Target, a CoA-binding protein from the FCB group (possibly a single domain of it): MNLSKYQNESVIRRLLNESKTIAVYGASNKIWRTSHNICKFLLEVGYEMIPVNPKYDEVLGVKCYPTLSDIETQIDIVDVFRHPSEVIPIAEEAVQIGAKSIWFQESVINEAAAEIASSCGLDVIMDRCILKEYNFLIN

Starting design, a 71-residue minibinder: SKKNLLYNLKIDIMFIMDEYFYKYFGDPDDEDGEGEGSEDYKKMVQIFENFYKILNKVHQILLKLIDKEDQ

The two are predicted to dock like this:
């Protein structure tokens, strides 16, 4: 298992400290969803959270976009809450829009998607929860 | 810290809820199809929401108990 390649603490710390805009792919309006609670956390700690989900027009009072390509601002982190089988096109889109990094949440493991992004110069984190890492490294 | 452990526990439970719902009932955000109107699906969405509300209340109580213990 080569997961440690995508779990480097110094990279995680840099991303969390230097990023301003975080797109949450798979953001939800259902309060019990992990992605909803992560969106809420990201707002609380001061990031510009941009929800991405074709099912919603708005999440937590923020305009929700159907795809990454619809976002007009620079994205520092694409935070992915999707089934591993669905993430290759998401990695390709993150590359296409010039995102600085892609972060696949816990249990979202797809080495092909990670290699697509990393080979194009994006920082990649995989199988880690952004909230847990923030609380461990920053707080 | 004890607070970080509690936050991690809450989040772990929520990842389990995500996985369980998806496995047995499908995508909880997929409300556009005819299956989204089924009575069982709608009841389960409501049950998961109510369970989360209880989970969140317990989490807040435990955070307060840690604060009292540290005094």
């Amino acid at each position: 298992m080569n997961l440690s390649k995508y779990q480097n603490e110094s990279v995680i710390r840099r991303l969390l400290n230097e990023s301003k805009t975080i797109a949450v792919y798979g953001a939800s309006n259902k309060i019990w969803r992990t992605s909803h609670n992560i969106c809420k956390f990201l707002l609380e700690v001061g990031y510009e959270m941009i929800p991405v989900n074709p099912k919603y027009d708005e999440v937590l009072g923020v305009k929700c976009y159907p795809t990454l390509s619809d976002i007009e601002t620079q994205i520092d982190i694409v935070d992915v809450f999707r089934h591993p089988s669905e993430v290759i096109p998401i990695a390709e889109e993150a590359v296409q829009i010039g995102a600085k990094s892609i972060w696949f949440q816990e249990s979202v493991i797809n080495e092909a998607a990670a290699e697509i992004a990393s080979s194009c110069g994006l920082d990649v984190i995989m199988d880690r929860c952004i909230l847990k890492e923030y609380n461990f490294l920053i707080n | 810290s004890k607070k970080n452990l509690l936050y991690n526990l809450k989040i772990d439970i929520m990842f389990i809820m995500d996985e369980y719902f998806y496995k047995y009932f499908g995508d909880p955000d997929d409300e556009d199809g005819e299956g989204e109107g089924s009575e069982d699906y709608k009841k389960m969405v409501q049950i998961f929401e109510n369970f989360y509300k209880i989970l969140n209340k317990v989490h807040q109580i435990l955070l307060k108990l840690i604060d009292k213990e540290d005094q």

The site centers on the target loop running from Ala27 to Arg33 and the helix that follows it. Lys55, Tyr56, Arg82 and Glu106 lie in neighboring loops, and Leu131, Lys132 and Asn135 in another helix. The binder meets this surface with two helices and the loop between them.

All structures and outcomes here are computed, and none has been confirmed by experiment. Each round mutates the baseline, meaning the best design so far, and mutations are numbered along the binder.

## Round 1

Asp12→Leu: predicted binding deteriorates sharply versus the baseline. Asp12, in the first helix, forms a salt bridge with target Lys132, whereas leucine finds no stable partner. The bridge apparently outweighs any repulsion from nearby target Glu106, and the aspartate stays.

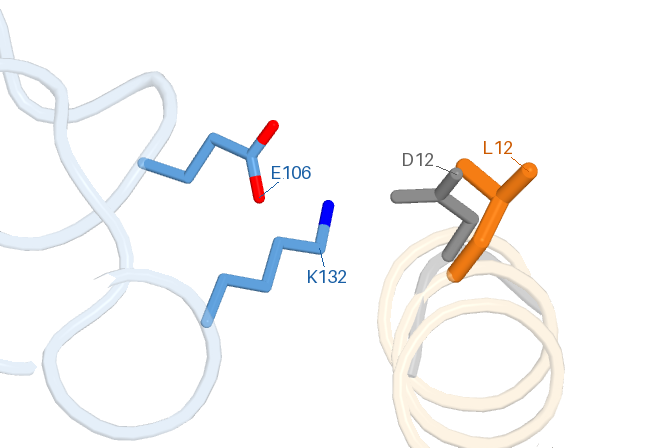
Asp12→Leu beside target Glu106 and Lys132, with the old side chain in gray, the new one in orange and target residues in blue. In every panel, a dashed line is a polar contact in that particular model; the text follows the consensus of the predictions, so the two can differ.

## Round 2

Here Asn8→Asp, Met17→Trp and Asp32→Lys together lower predicted binding and are dropped. In the first helix, Asp8 lies against target Lys132 as asparagine does, but Trp17 only grazes target Trp32, against which methionine packs. Binder loop position 32 has no lasting contact either way. Poorer packing at 17 is a plausible cause, though it is not isolated.

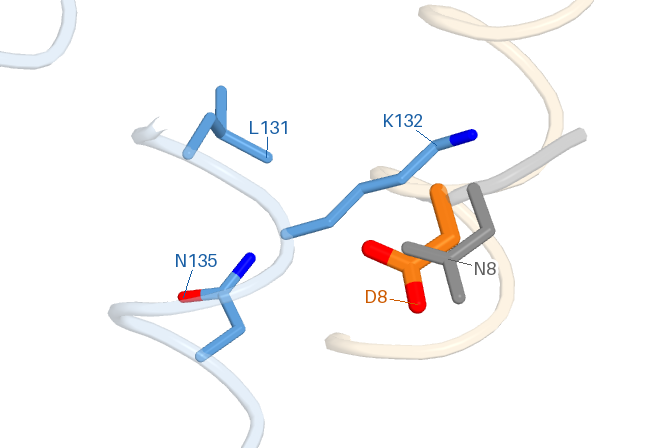
Asn8→Asp with target Leu131, Lys132 and Asn135.

## Round 3

Lys53→Arg seems neutral for predicted binding. Both long, positive side chains reach from the second helix to rest on target Ile31, so the exchange alters little. Lysine is retained.

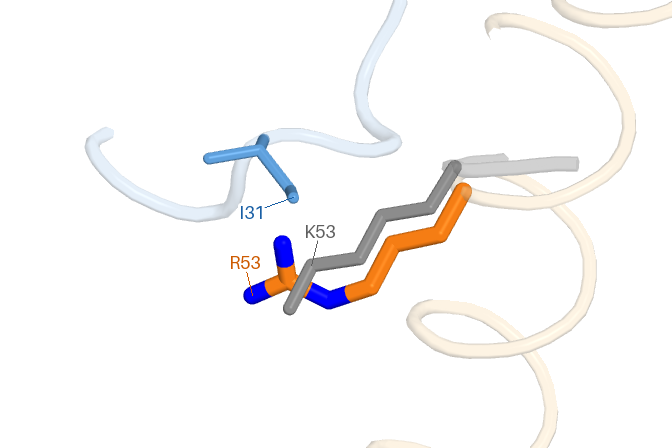
Lys53→Arg with target Ile31.

## Round 4

Carrying Asp27→Ile, Glu49→Tyr and Tyr52→Gln, the binder is predicted to bind less well than the baseline. In the loop, Ile27 gives up the aspartate's marginal contact with target Arg33 and Arg82. In the second helix, Tyr49 adds packing on target Trp32, while Gln52 loses the hydrogen bond to target Asn37. The whole binder also shifts, which makes the cause hard to place. The set is discarded.

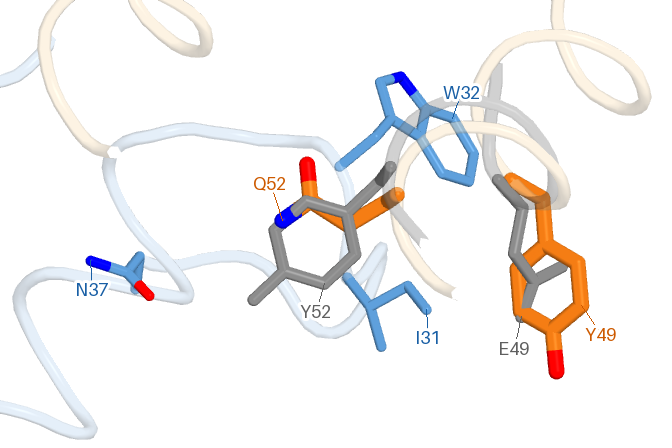
Tyr52→Gln and Glu49→Tyr with target Ile31, Trp32 and Asn37.

## Round 5

Following Val45→Asp, the target is expected to be bound better than by the baseline. Valine, in the second helix, merely leans on target Lys30. Aspartate forms a salt bridge with that lysine and a hydrogen bond to target Trp32, so a carboxylate appears to suit this spot better than a small hydrophobic group. The binder loop also adjusts, with Asp27 gaining a bridge to target Arg33 and Asp30 losing one to target Lys55. This design becomes the baseline.

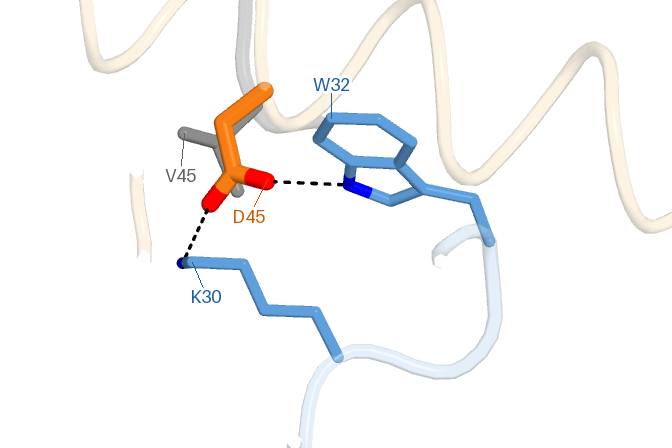
Val45→Asp with target Lys30 and Trp32.

## Round 6

Asp18→Tyr: modelled binding declines versus the baseline. From the first helix, Asp18 forms a salt bridge with target Arg33 and a hydrogen bond to target Thr34. Tyrosine only packs on the arginine, and the backbone hydrogen bonds from binder Met14 and Phe15 to Thr34 disappear too. An uncharged ring seems a poor substitute in this polar network, and Asp18 is kept.

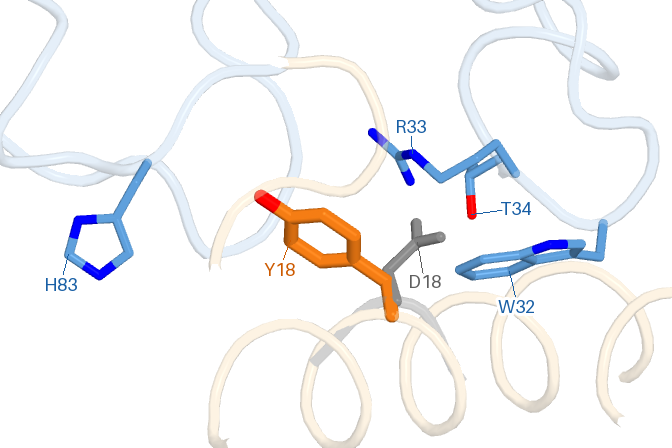
Asp18→Tyr with target Trp32, Arg33, Thr34 and His83.

## Round 7

Here Phe15→Met, Tyr22→Glu and Asp30→Ser raise predicted binding. In the first helix, Met15 keeps contact with target Glu106 but gives up phenylalanine's contacts with target Thr34 and Cys129. Glu22 trades packing on target His83 for a salt bridge with target Arg33. In the loop, Ser30 removes a negative charge close to target Glu86. Better charge matching may explain the gain, although no single mutation can be credited. All three enter the baseline.

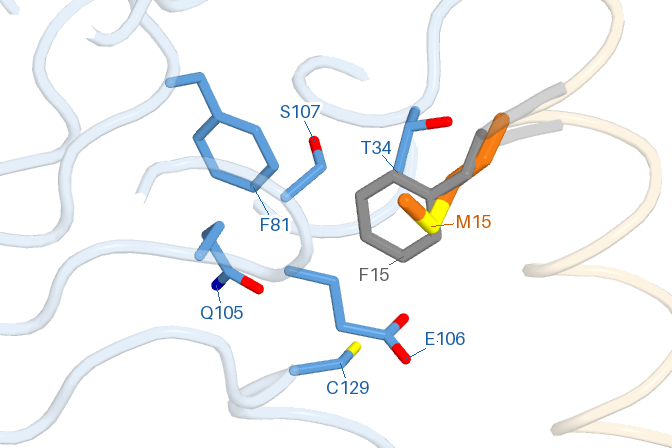
Phe15→Met with target Thr34, Phe81, Gln105, Glu106, Ser107 and Cys129.

## Round 8

The combination of Tyr7→Ala, Asp32→Thr and Tyr52→Gln seems to leave predicted binding about level. Binder positions 7, in the first helix, and 32, in the loop, have at most a glancing contact before or after. Gln52 loses target Asn37 but still packs on target Ile31 and Trp32, which may be sufficient. The baseline stands.

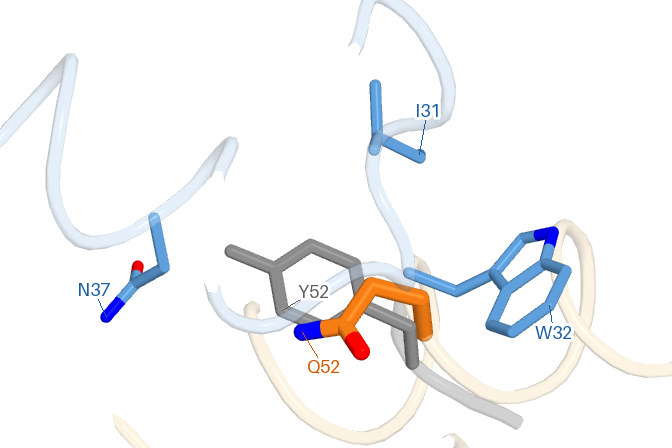
Tyr52→Gln with target Ile31, Trp32 and Asn37.

## Round 9

Carrying Lys10→Ile, Asp12→Ala and Asp29→Leu, the binder is severely impaired in predicted binding. Position 10, in the first helix, has little contact to lose, but Ala12 forfeits the bridge to target Lys132. In the loop, Asp29 hydrogen-bonds to target Ser28, Asn53 and Tyr56 and pairs with target Arg33, while leucine only rests on target Arg82. Both aspartates may matter, though round 1 suggests that losing Asp12 could suffice. None of these mutations is kept.

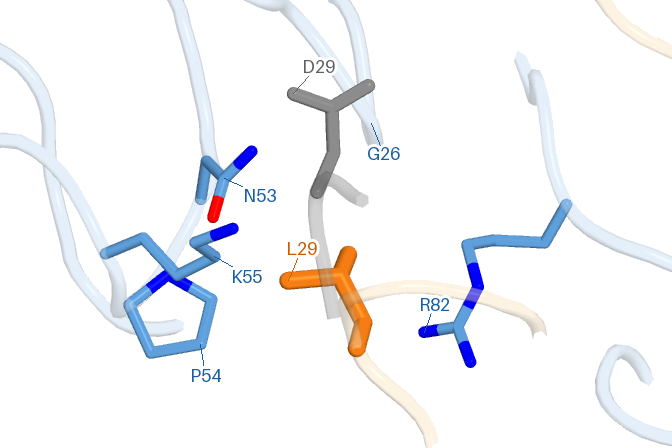
Asp29→Leu, with the old binder laid onto the new pose, beside target Gly26, Asn53, Pro54, Lys55 and Arg82.

## Round 10

Following Phe21→Tyr, the target is predicted to be bound less well. Either ring packs from the first helix onto target Trp32, but with tyrosine, binder Asp45 loses its hydrogen bond to that tryptophan and Asp18 its packing on target Arg33. The added hydroxyl may disturb the fit around Trp32. Phenylalanine remains.

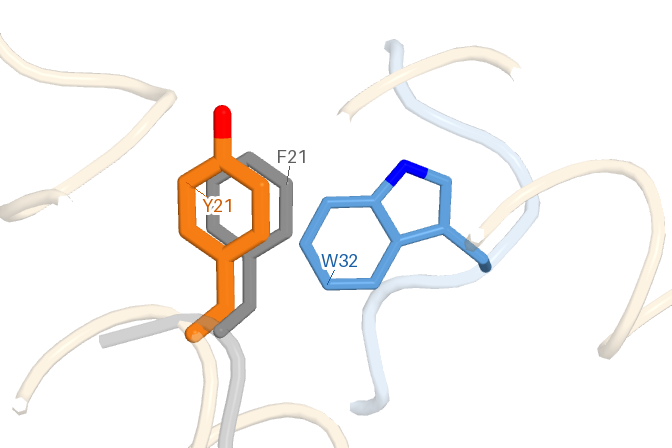
Phe21→Tyr with target Trp32.

## Round 11

Tyr52→Gln alone: computed binding holds roughly steady versus the baseline. Glutamine again keeps the packing on target Ile31 and Trp32 and loses the hydrogen bond to target Asn37. That bond therefore looks dispensable, and the decline in round 4 more likely involves the other mutations. With no gain, Tyr52 stays.

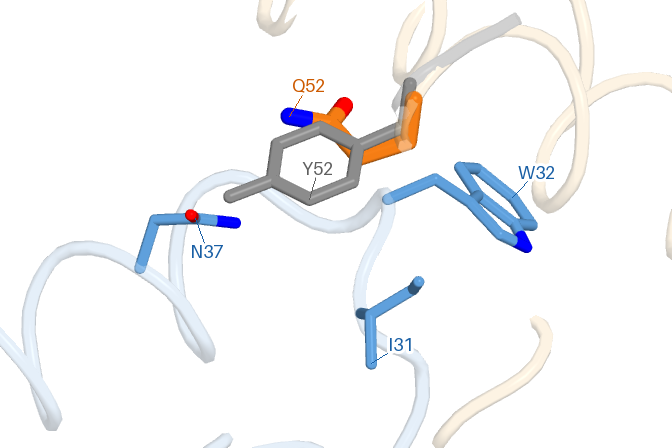
Tyr52→Gln as a single mutation, with target Ile31, Trp32 and Asn37.

## Round 12

Here Glu22→Met, Asp27→Ser and Glu31→Arg reduce predicted binding. Met22 exchanges the bridge to target Arg33 for packing on target His83. Ser27 hydrogen-bonds to target His83 and Glu86 but cannot keep the aspartate's bridges to target Arg33 and Arg82. Also in the loop, Arg31 retains contact with target Pro54 and loses target Lys55. Removing acids from this basic surface is the likely cost, and the baseline is unchanged.

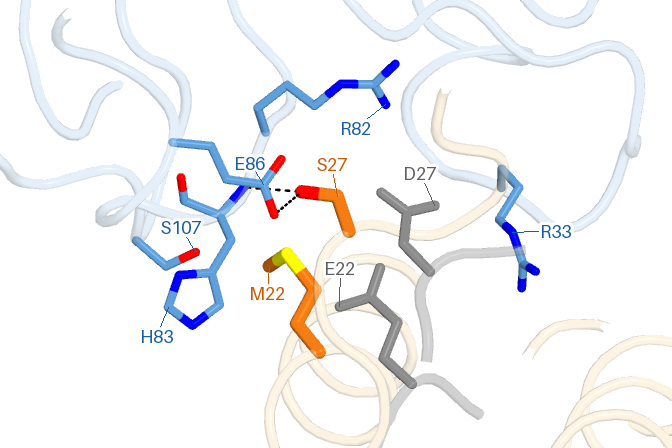
Asp27→Ser and Glu22→Met with target Arg33, Arg82, His83, Glu86 and Ser107.

## Round 13

Together, Met17→Ala, Asp29→Arg and Glu36→Tyr seem to hurt predicted binding badly. Ala17 no longer reaches target Trp32, and Tyr36, in the loop, loses a salt bridge to target Lys55. Arg29 leaves the aspartate's polar network for target Arg82 and Ser107. The binder shifts, and the bridges made by its Glu22 and Asp27 break as well. Charge reversal at 29 may drive this, but the effects cannot be separated. The set is dropped.

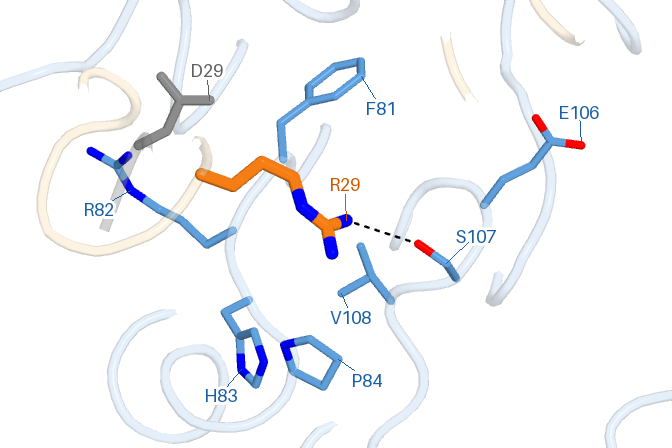
Asp29→Arg, with the old binder laid onto the new pose, beside target Arg82, His83, Glu106 and Ser107.

## Round 14

Carrying Asn8→Gln, Asp18→Glu and Glu22→Arg, the binder falls below the baseline in modelled binding. Gln8 still packs on target Lys132, and Glu18 preserves the bonds to target Arg33 and Thr34. Arg22, however, puts a positive charge beside Arg33 where there was a salt bridge, making it the leading suspect. None is carried forward.

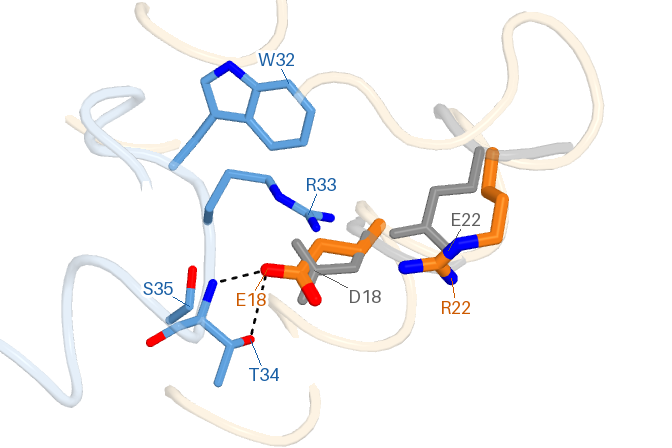
Asp18→Glu and Glu22→Arg with target Trp32, Arg33, Thr34 and Ser35.

## Round 15

Following Met15→Arg, Asp18→Asn and Pro28→Leu, the target is expected to be bound more weakly. Arg15 gains a salt bridge to target Glu106, and Leu28 keeps proline's contacts while adding target Trp32. Asn18 still hydrogen-bonds to target Arg33 and Thr34 but lacks the charge for a bridge. That loss, or a more flexible loop without proline, may outweigh the additions. The baseline is retained.

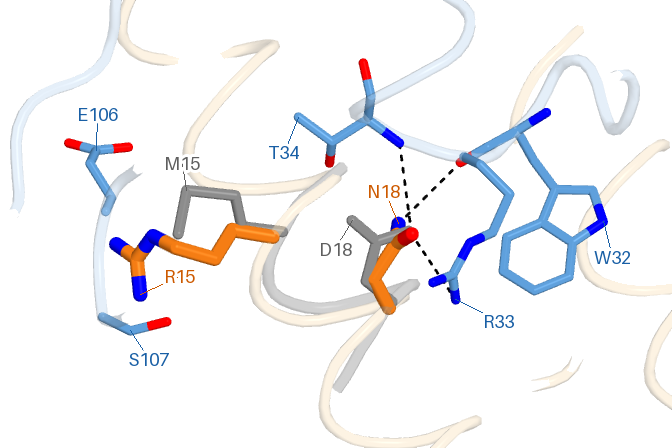
Asp18→Asn and Met15→Arg with target Trp32, Arg33, Thr34, Glu106 and Ser107.

## Round 16

Tyr7→Gln, Asp18→Thr and Asp29→Ser: predicted binding deteriorates steeply versus the baseline. Gln7 gains packing on target Phe41 and Leu131 and a hydrogen bond to target Asn135. Thr18 holds target Thr34 but loses Arg33, and Ser29 replaces the aspartate's network with a hydrogen bond to target Arg82. Small hydroxyl groups apparently cannot stand in for both carboxylates, and the set is discarded.

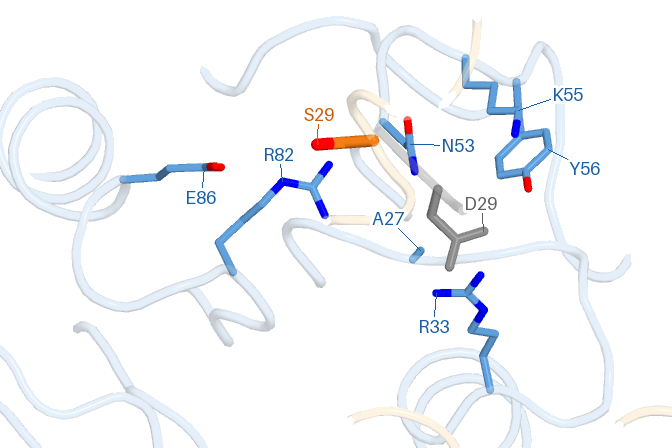
Asp29→Ser with target Ala27, Arg33, Asn53, Lys55, Tyr56, Arg82 and Glu86.

## Round 17

Here Ile11→Val keeps computed binding about steady. Valine packs from the first helix onto target Leu131 and Lys132 as isoleucine does, so the extra methyl group seems to contribute little. Ile11 is kept.

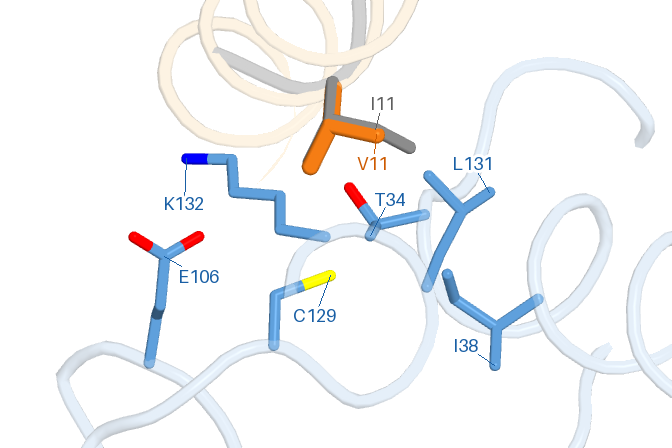
Ile11→Val with target Thr34, Ile38, Glu106, Cys129, Leu131 and Lys132.

## Final design and target preferences

The best design is that of round 7, carrying Phe15→Met, Tyr22→Glu, Asp30→Ser and Val45→Asp. It is predicted to bind better than the starting design, with a confidently modelled interface.

Final sequence: SKKNLLYNLKIDIMMIMDEYFEKYFGDPDSEDGEGEGSEDYKKMDQIFENFYKILNKVHQILLKLIDKEDQ

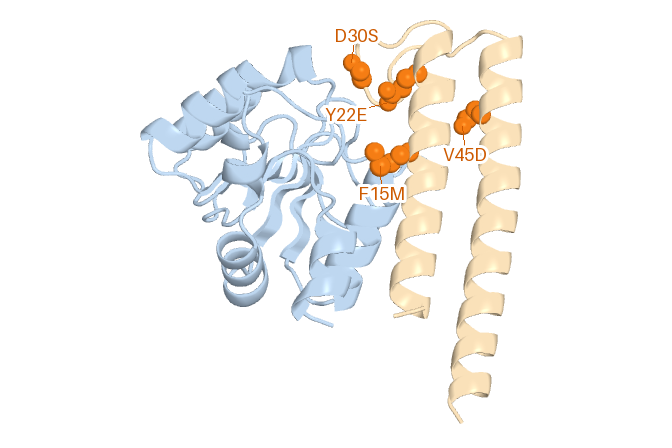
The final complex, with the target in pale blue, the binder in pale orange and side chains that differ from the start as orange spheres.

The predictions favor acidic side chains facing the target's basic residues. Single mutations support binder Asp12 against target Lys132, Asp18 against target Arg33 and Thr34, and Asp45 against target Lys30 and Trp32. Combined mutations also point to binder Glu22, Asp27 and especially Asp29 around target Arg33; every design that replaces Asp29 fares far worse. Acid is probably not welcome everywhere, since the preferred design has serine at binder position 30, where aspartate lay near target Glu86.

Target Ile31 and Trp32 offer the main packing surface, covered by binder Met14, Met17, Phe21, Phe48 and Tyr52. The predictions favor phenylalanine over tyrosine at 21 and, less certainly, methionine at 17. They tolerate valine at 11, glutamine at 52 and arginine at 53, each of which preserves its packing. They disfavor trading salt bridges for hydrophobic or merely polar contacts, and placing positive charge near target Arg33.